Adenylyl-sulfate kinase is an enzyme of sulfate assimilation. The target here comes from Actinomycetes and may represent a single domain of the protein. The site combines a helical stretch, rich in small hydrophobic side chains, with a neighboring, more polar loop. The binder is a nanobody, numbered sequentially along its chain rather than by an antibody convention.

Target sequence: MRPLEFDAVWINGSVGTGKTTTAEAVGAELERLGVPGAVIDVDWLRRAWPAPAGDRFNEALARANIRAIAANFREHGARVIVSAGVIEAAAELGLVSDALAARRMLHVLLTLDPVVAAARLQARHGEDAGLEWHLRRHPELAGILDRAGFKDEVVVDTTRLSPDAAARAIVARVFPPTGTRITE

Starting nanobody: EVQLVESGGRLVRTGGSLRLSCAASGYTVSNYVMGWFRQAPGKEREVVAAIILKGSGAWYADSVKGRFTISRDNAKNTVYLQMNSLKPEDTAVYYCARYDIKDKGDIVFLLKIYWGQGTQVTVSS

The two are predicted to dock like this:
Amino acid sequence: MRPLEFDAVWINGSVGTGKTTTAEAVGAELERLGVPGAVIDVDWLRRAWPAPAGDRFNEALARANIRAIAANFREHGARVIVSAGVIEAAAELGLVSDALAARRMLHVLLTLDPVVAAARLQARHGEDAGLEWHLRRHPELAGILDRAGFKDEVVVDTTRLSPDAAARAIVARVFPPTGTRITE
Amino acid sequence: EVQLVESGGRLVRTGGSLRLSCAASGYTVSNYVMGWFRQAPGKEREVVAAIILKGSGAWYADSVKGRFTISRDNAKNTVYLQMNSLKPEDTAVYYCARYDIKDKGDIVFLLKIYWGQGTQVTVSS
């Protein structure tokens, strides 16, 4: 059984950077390598209404759902849980790592050339009202993430990377560097 | 063969205006994301404006928003950059660019950028 450096991967990024698609591709690559795992789309775990005052994005609810779901996935045999979701503040990383029961979580921050982001959003939304919201939202959220003060994130620029290529780069980080095995 | 030829760069005073043109051949500009980049001495090339494929949607860098306007004339197969309220920090070689973007539904990523030869814009005090 191949040793793992991380037992959780968190795919962070602004709207349009491909968080869900990248998380699915990471899961597929882990499966190809024979690593038992699971994938979580965090946005589906916060979709409840009304949201409490002071927690308009249901972050506490999402963490409670993650905790329950991650426990089930770990019991099923998942060695790596891959999550797609926005984390806007560095302090929240510990909270979601605890919810995942992670020994060590890899934090991936997806970035994207803003022109390519605009093109991607247009392809997804056409010219409907959703397009205008996303075109405004992408740079706003990208700025928030840039200023968040993350310390150990792995930045993956997806501008020239297919989801499969991005996933391979991320999965390579899930295993120890090859140099750590020379003492075995 | 794809060709992009910029023109219109010159010396202008602070606060002035200038319009750059990019004549394209070998393809139809309306079928592609087209952009303007600039490169100041000792700095990396940066995108300043782009036209997105459909409608009149445009993207602008924060440093030029409100001062620069990108447009296209499909009959002339030409992309323009109208630059107003010019500042000394706008001094650069300006490049027209075509983004070759792979678009397969929700999978959009950049394959290659085709560049023009560049046109010099100098903004003096």

At the start, the binder's framework residue V47 and CDR2 residues A50 and W59 gather around target V115, while its I52 and K54 reach target Q122. CDR3 spans the helix and the target's T159–S162 loop.

All structures and outcomes here are computed predictions, not experimental measurements. Each step changes the reference, meaning the best design so far, and is compared with it.

## Step 1: Y99W

Engineered into the reference, Y99W is predicted to loosen binding. In CDR3, Y99 rests against target V115 and V116, whereas the tryptophan variant cannot be placed reliably. Tryptophan keeps the aromatic character, but its larger double ring may fit these valines poorly. Y99 stays.

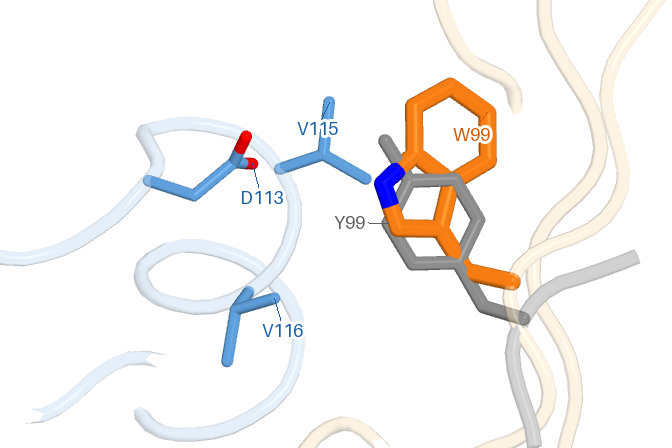
Y99W beside target D113, V115 and V116, with the old side chain in gray, the new one in orange and target residues in blue. In every panel, a dashed line is a polar contact in that particular model; the text follows the consensus of the predictions, so the two can differ.

## Step 2: Y99N+L110I

In the Y99N+L110I variant, predicted binding is far weaker than in the reference. The binder's L110, also in CDR3, lies against target V116, T159 and R160 and forms a backbone-to-backbone hydrogen bond with T159. The variant has no dependable pose. Either losing the aromatic ring or reshaping the leucine could be responsible, and neither change is kept.

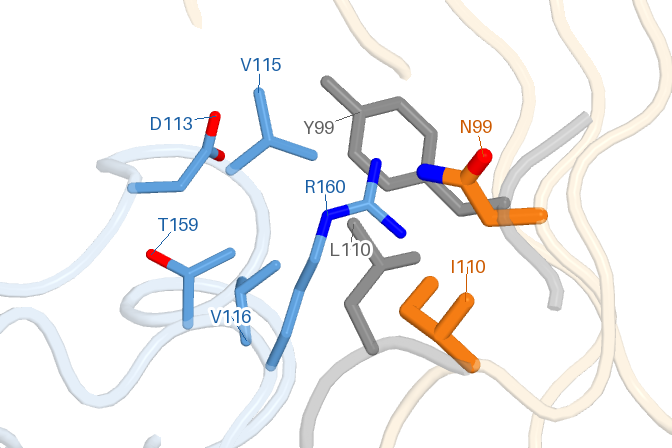
Y99N+L110I laid onto the reference pose, with target D113, V115, V116, T159 and R160.

## Step 3: A50Y+L110H

What is modeled here is A50Y+L110H, and it appears to impair binding severely. The binder's small A50 touches target V115, where a tyrosine might crowd the interface, while histidine replaces the hydrophobic L110 with a polar ring. With the pose uncertain and the changes paired, both explanations remain guesses. The reference stands.

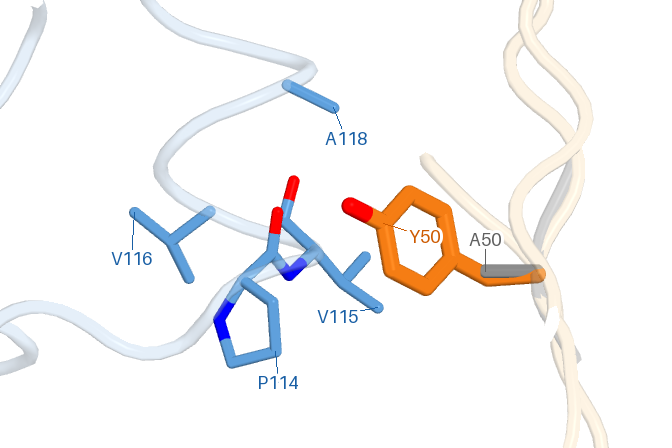
A50Y laid onto the reference pose, with target P114, V115, V116 and A118.

## Step 4: L53S+F109L

With L53S+F109L, the binder is predicted to bind far more tightly. Its position 53, in CDR2, only grazes target Q122 before and after. In CDR3, F109 contacts target L161 and S162, while L109 retains just S162. The binder's I107 also loses contact with target P163.

These contacts do not explain the gain. Serine may suit an exposed position, or leucine may sit more easily against the loop, but neither is tested alone. This variant becomes the reference.

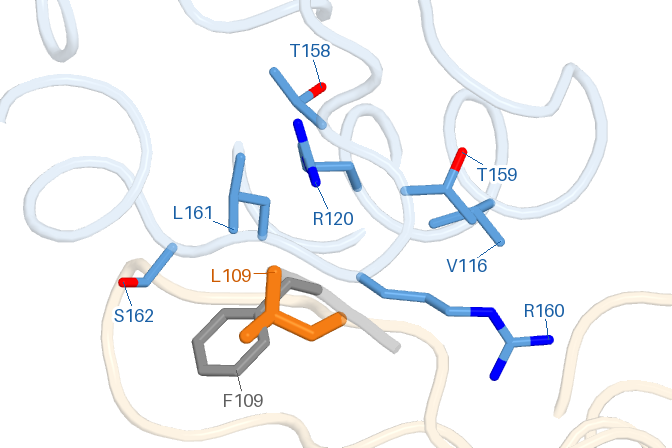
F109L with target V116, R120 and the T158–S162 loop.

## Step 5: Y99M

Introduced into the new reference, Y99M greatly loosens predicted binding. A flexible chain replaces the binder's ring beside target V115 and V116, and no reliable pose emerges. Methionine is hydrophobic, so hydrophobicity alone seems insufficient here. Y99 is retained.

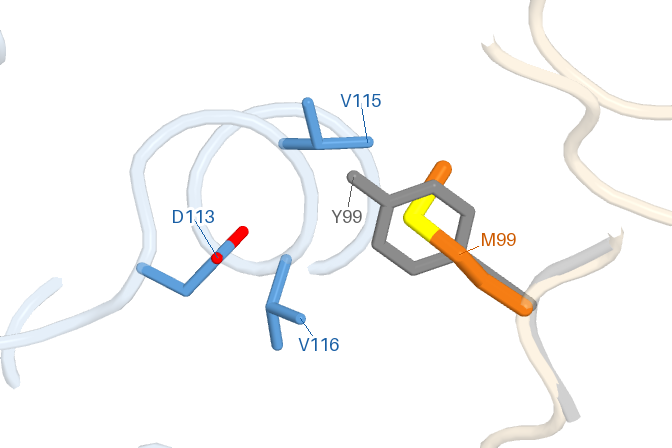
Y99M overlaid on the reference pose, near target D113, V115 and V116.

## Step 6: L110S

In the L110S variant, computed binding is much weaker than in the reference. Serine is probably too short and polar to reproduce leucine's packing against target V116, T159 and R160. It could in principle keep the backbone hydrogen bond, yet the binder's placement becomes uncertain, suggesting that the side chain matters too. The change is dropped.

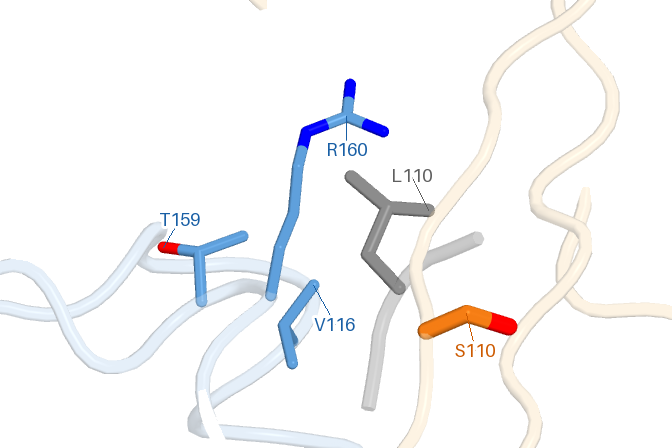
L110S overlaid on the reference pose, near target V116, T159 and R160.

## Step 7: L110I

The change modeled here is L110I alone, and it appears to impair binding sharply. Leucine's contacts with target V116, T159 and R160 give way to an unresolved pose. Isoleucine has the same size and similar hydrophobicity, but branches closer to the backbone, so the requirement is probably one of shape. L110 stays.

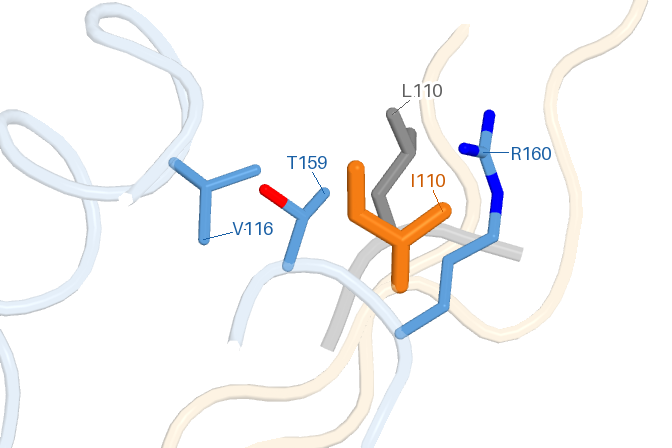
L110I with target V116, T159 and R160.

## Step 8: V108Y+L110M

With V108Y+L110M, the binder is expected to bind much less tightly. Its CDR3 residue V108 sits against target A119 and R120, with a backbone hydrogen bond to R120. The variant's contacts cannot be assigned with confidence. Tyrosine may be too bulky, or unbranched methionine may imitate L110 poorly. Neither is carried forward.

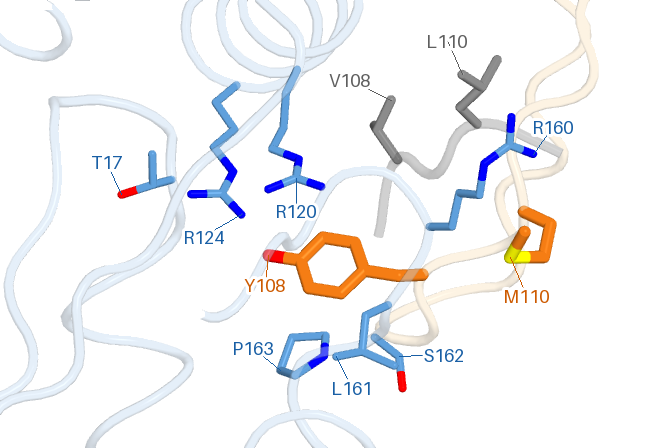
V108Y+L110M laid onto the reference pose, with target T17, R120, R124 and R160–P163.

## Step 9: L109Q+L110D

Built into the reference, L109Q+L110D is predicted to loosen binding greatly. The binder's L109 touches target S162, and its L110 bridges helix and loop. Making both polar leaves no trustworthy pose. Although target R160 offers a positive charge nearby, burying aspartate beside target V116 would probably be costly. Both leucines remain.

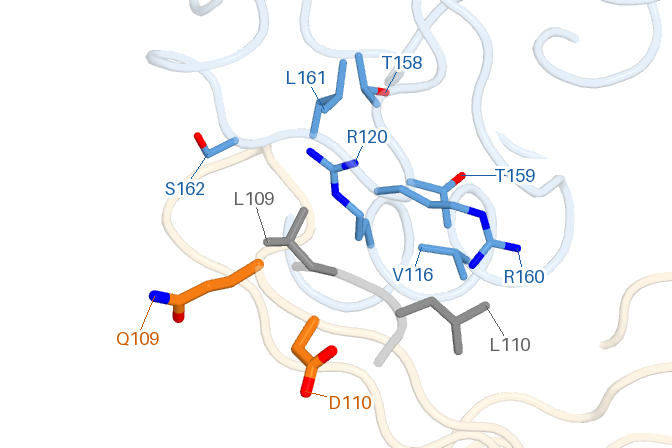
L109Q+L110D with target V116, R120 and T158–S162.

## Step 10: L109Y+L111F

In the L109Y+L111F variant, modeled binding is far weaker than in the reference. The binder's Y109 reaches target R160 and L161 as well as S162, and its F111 keeps the backbone hydrogen bond that L111 makes to target R160. Binder I107 also gains contact with target T21 and P163. The broader interface does not account for the loss, a reminder that added contacts need not be favorable. The reference is unchanged.

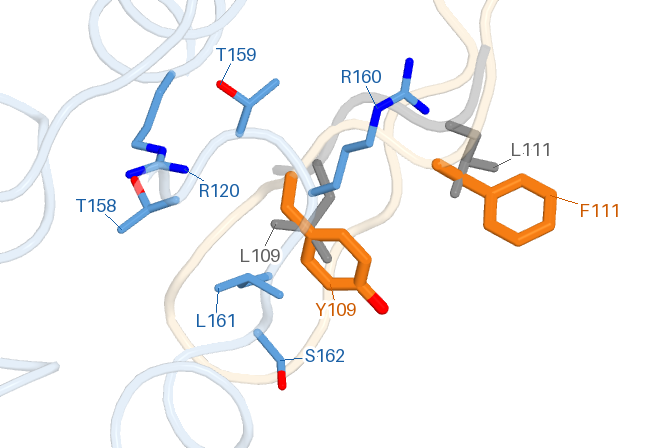
L109Y+L111F with target R120 and T158–S162.

## Step 11: I52L

What is modeled this time is I52L, and it appears to enhance binding. In the current reference, CDR2 residue I52 contacts only target Q122, while leucine also reaches target A118. Moving the branch outward plausibly lets the side chain settle against that small hydrophobic residue on the helix. I52L joins the reference.

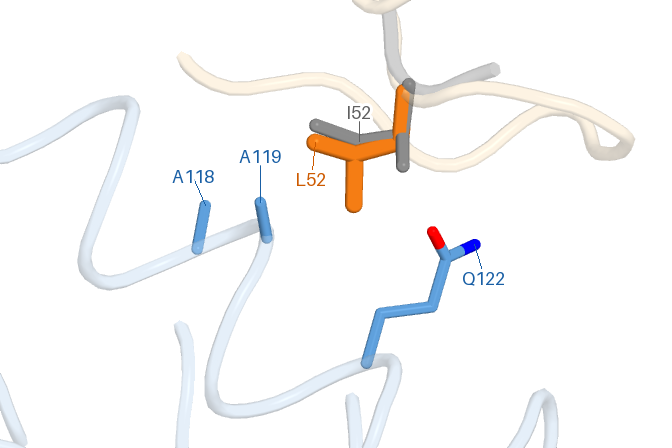
I52L with target A118, A119 and Q122.

## Step 12: Y99E+V108F

With Y99E+V108F, the binder is predicted to hold the target far less tightly. In the reference, Y99 meets target V115 and V108 meets target R120, but the variant has no well-defined pose. A charge beside the target's valine could be unfavorable, as could a large ring beside its arginine. Both changes are set aside.

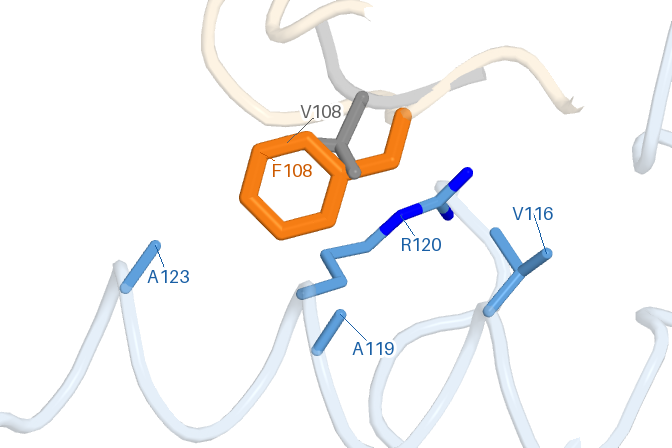
V108F with target V116, A119, R120 and A123.

## Step 13: I101L+V108I

Engineered into the reference, I101L+V108I tightens predicted binding. The binder's I108 preserves valine's packing and backbone hydrogen bond with target R120. Its CDR3 position 101 stays peripheral, brushing target A119 before and both V116 and A119 after. Binder I107 gains contact with target R120 and P163. These modest aliphatic changes may seat CDR3 better, though their shares cannot be separated. Both enter the reference.

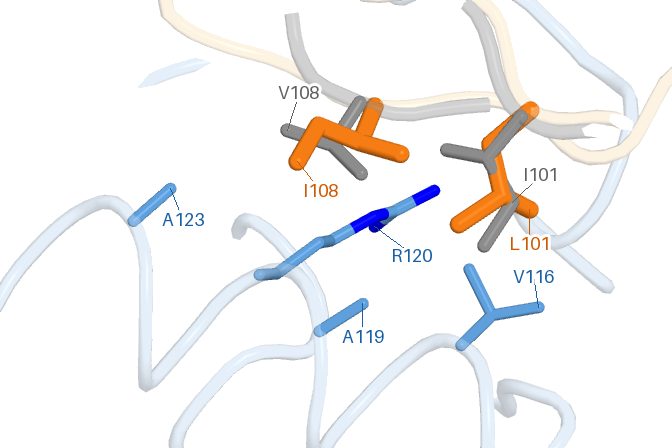
I101L+V108I with target V116, A119, R120 and A123.

## Step 14: L52W

In the L52W variant, predicted binding is weaker than in the reference. Tryptophan keeps leucine's contacts with target A118 and Q122 and adds a hydrogen bond to Q122, so the contacts do not explain the decline. Perhaps accommodating the ring costs more than the bond returns. L52 stays.

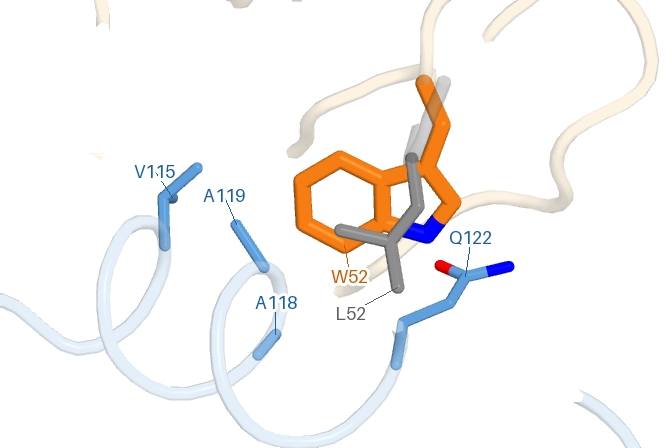
L52W with target V115, A118, A119 and Q122.

## Step 15: S53T+Y99E

The pair modeled here is S53T+Y99E, and it appears to impair binding severely. The binder's S53 skims target Q122, whereas T53 has no stable contact. Its E99 trades tyrosine's packing on target V115 for a salt bridge with target R120, and the pose shifts. Binder W59 gains target A118 but loses V115, binder L52 loses target A118, and binder L110 loses target V116. The salt bridge seemingly cannot repay the lost hydrophobic packing, and the reference stands.

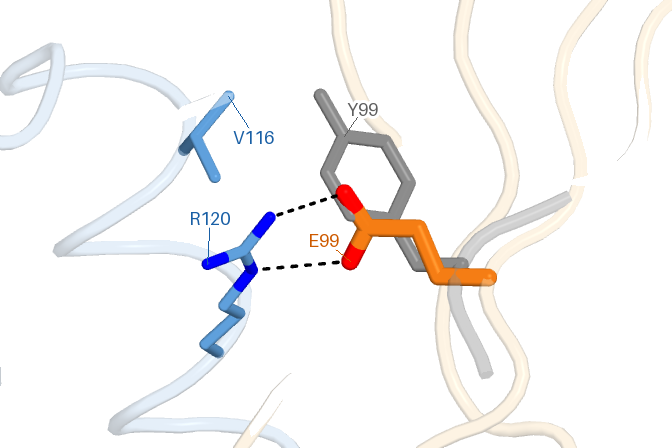
Y99E with target V116 and R120, the reference binder laid onto the new pose.

## The resulting design

The best design overall is that of step 13. It carries I52L+L53S+I101L+V108I+F109L and is predicted to bind far more tightly than the start.

Final nanobody: EVQLVESGGRLVRTGGSLRLSCAASGYTVSNYVMGWFRQAPGKEREVVAAILSKGSGAWYADSVKGRFTISRDNAKNTVYLQMNSLKPEDTAVYYCARYDLKDKGDIILLLKIYWGQGTQVTVSS

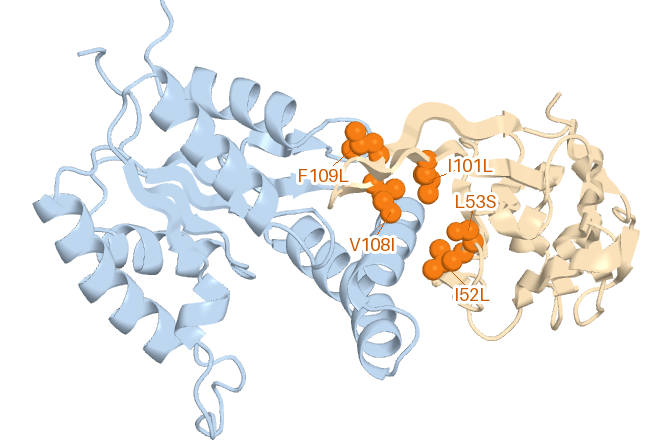
The whole final complex, with the target in pale blue, the binder in pale orange and side chains that differ from the start as orange spheres.

The predictions favor a binder that surrounds target V115 with V47, A50, W59 and Y99, and links target V116 to the T159–R160 stretch through L110. Every variant replacing the binder's Y99 or L110 fares worse, even with a similar residue, so tyrosine and leucine are the choices to keep. Its V47 and W59 are never varied, and A50 only in a pair.

Around this core, medium aliphatic side chains are favored: L52 against target A118 and Q122, I108 against target R120, and L109 along target R160–S162. Backbone hydrogen bonds from binder positions 108, 110 and 111 tie CDR3 to the site. Of the retained changes, only I52L is supported alone, so S53 is best kept with L109, and L101 with I108.

The predictions argue against polar or charged replacements at binder positions 99 and 110 and against tryptophan at 52. Less directly, paired changes caution against aromatic rings at 50, 108, 109 and 111. On this surface, a well-fitting hydrophobic shape appears to be worth more than extra bulk, an added hydrogen bond or a new salt bridge.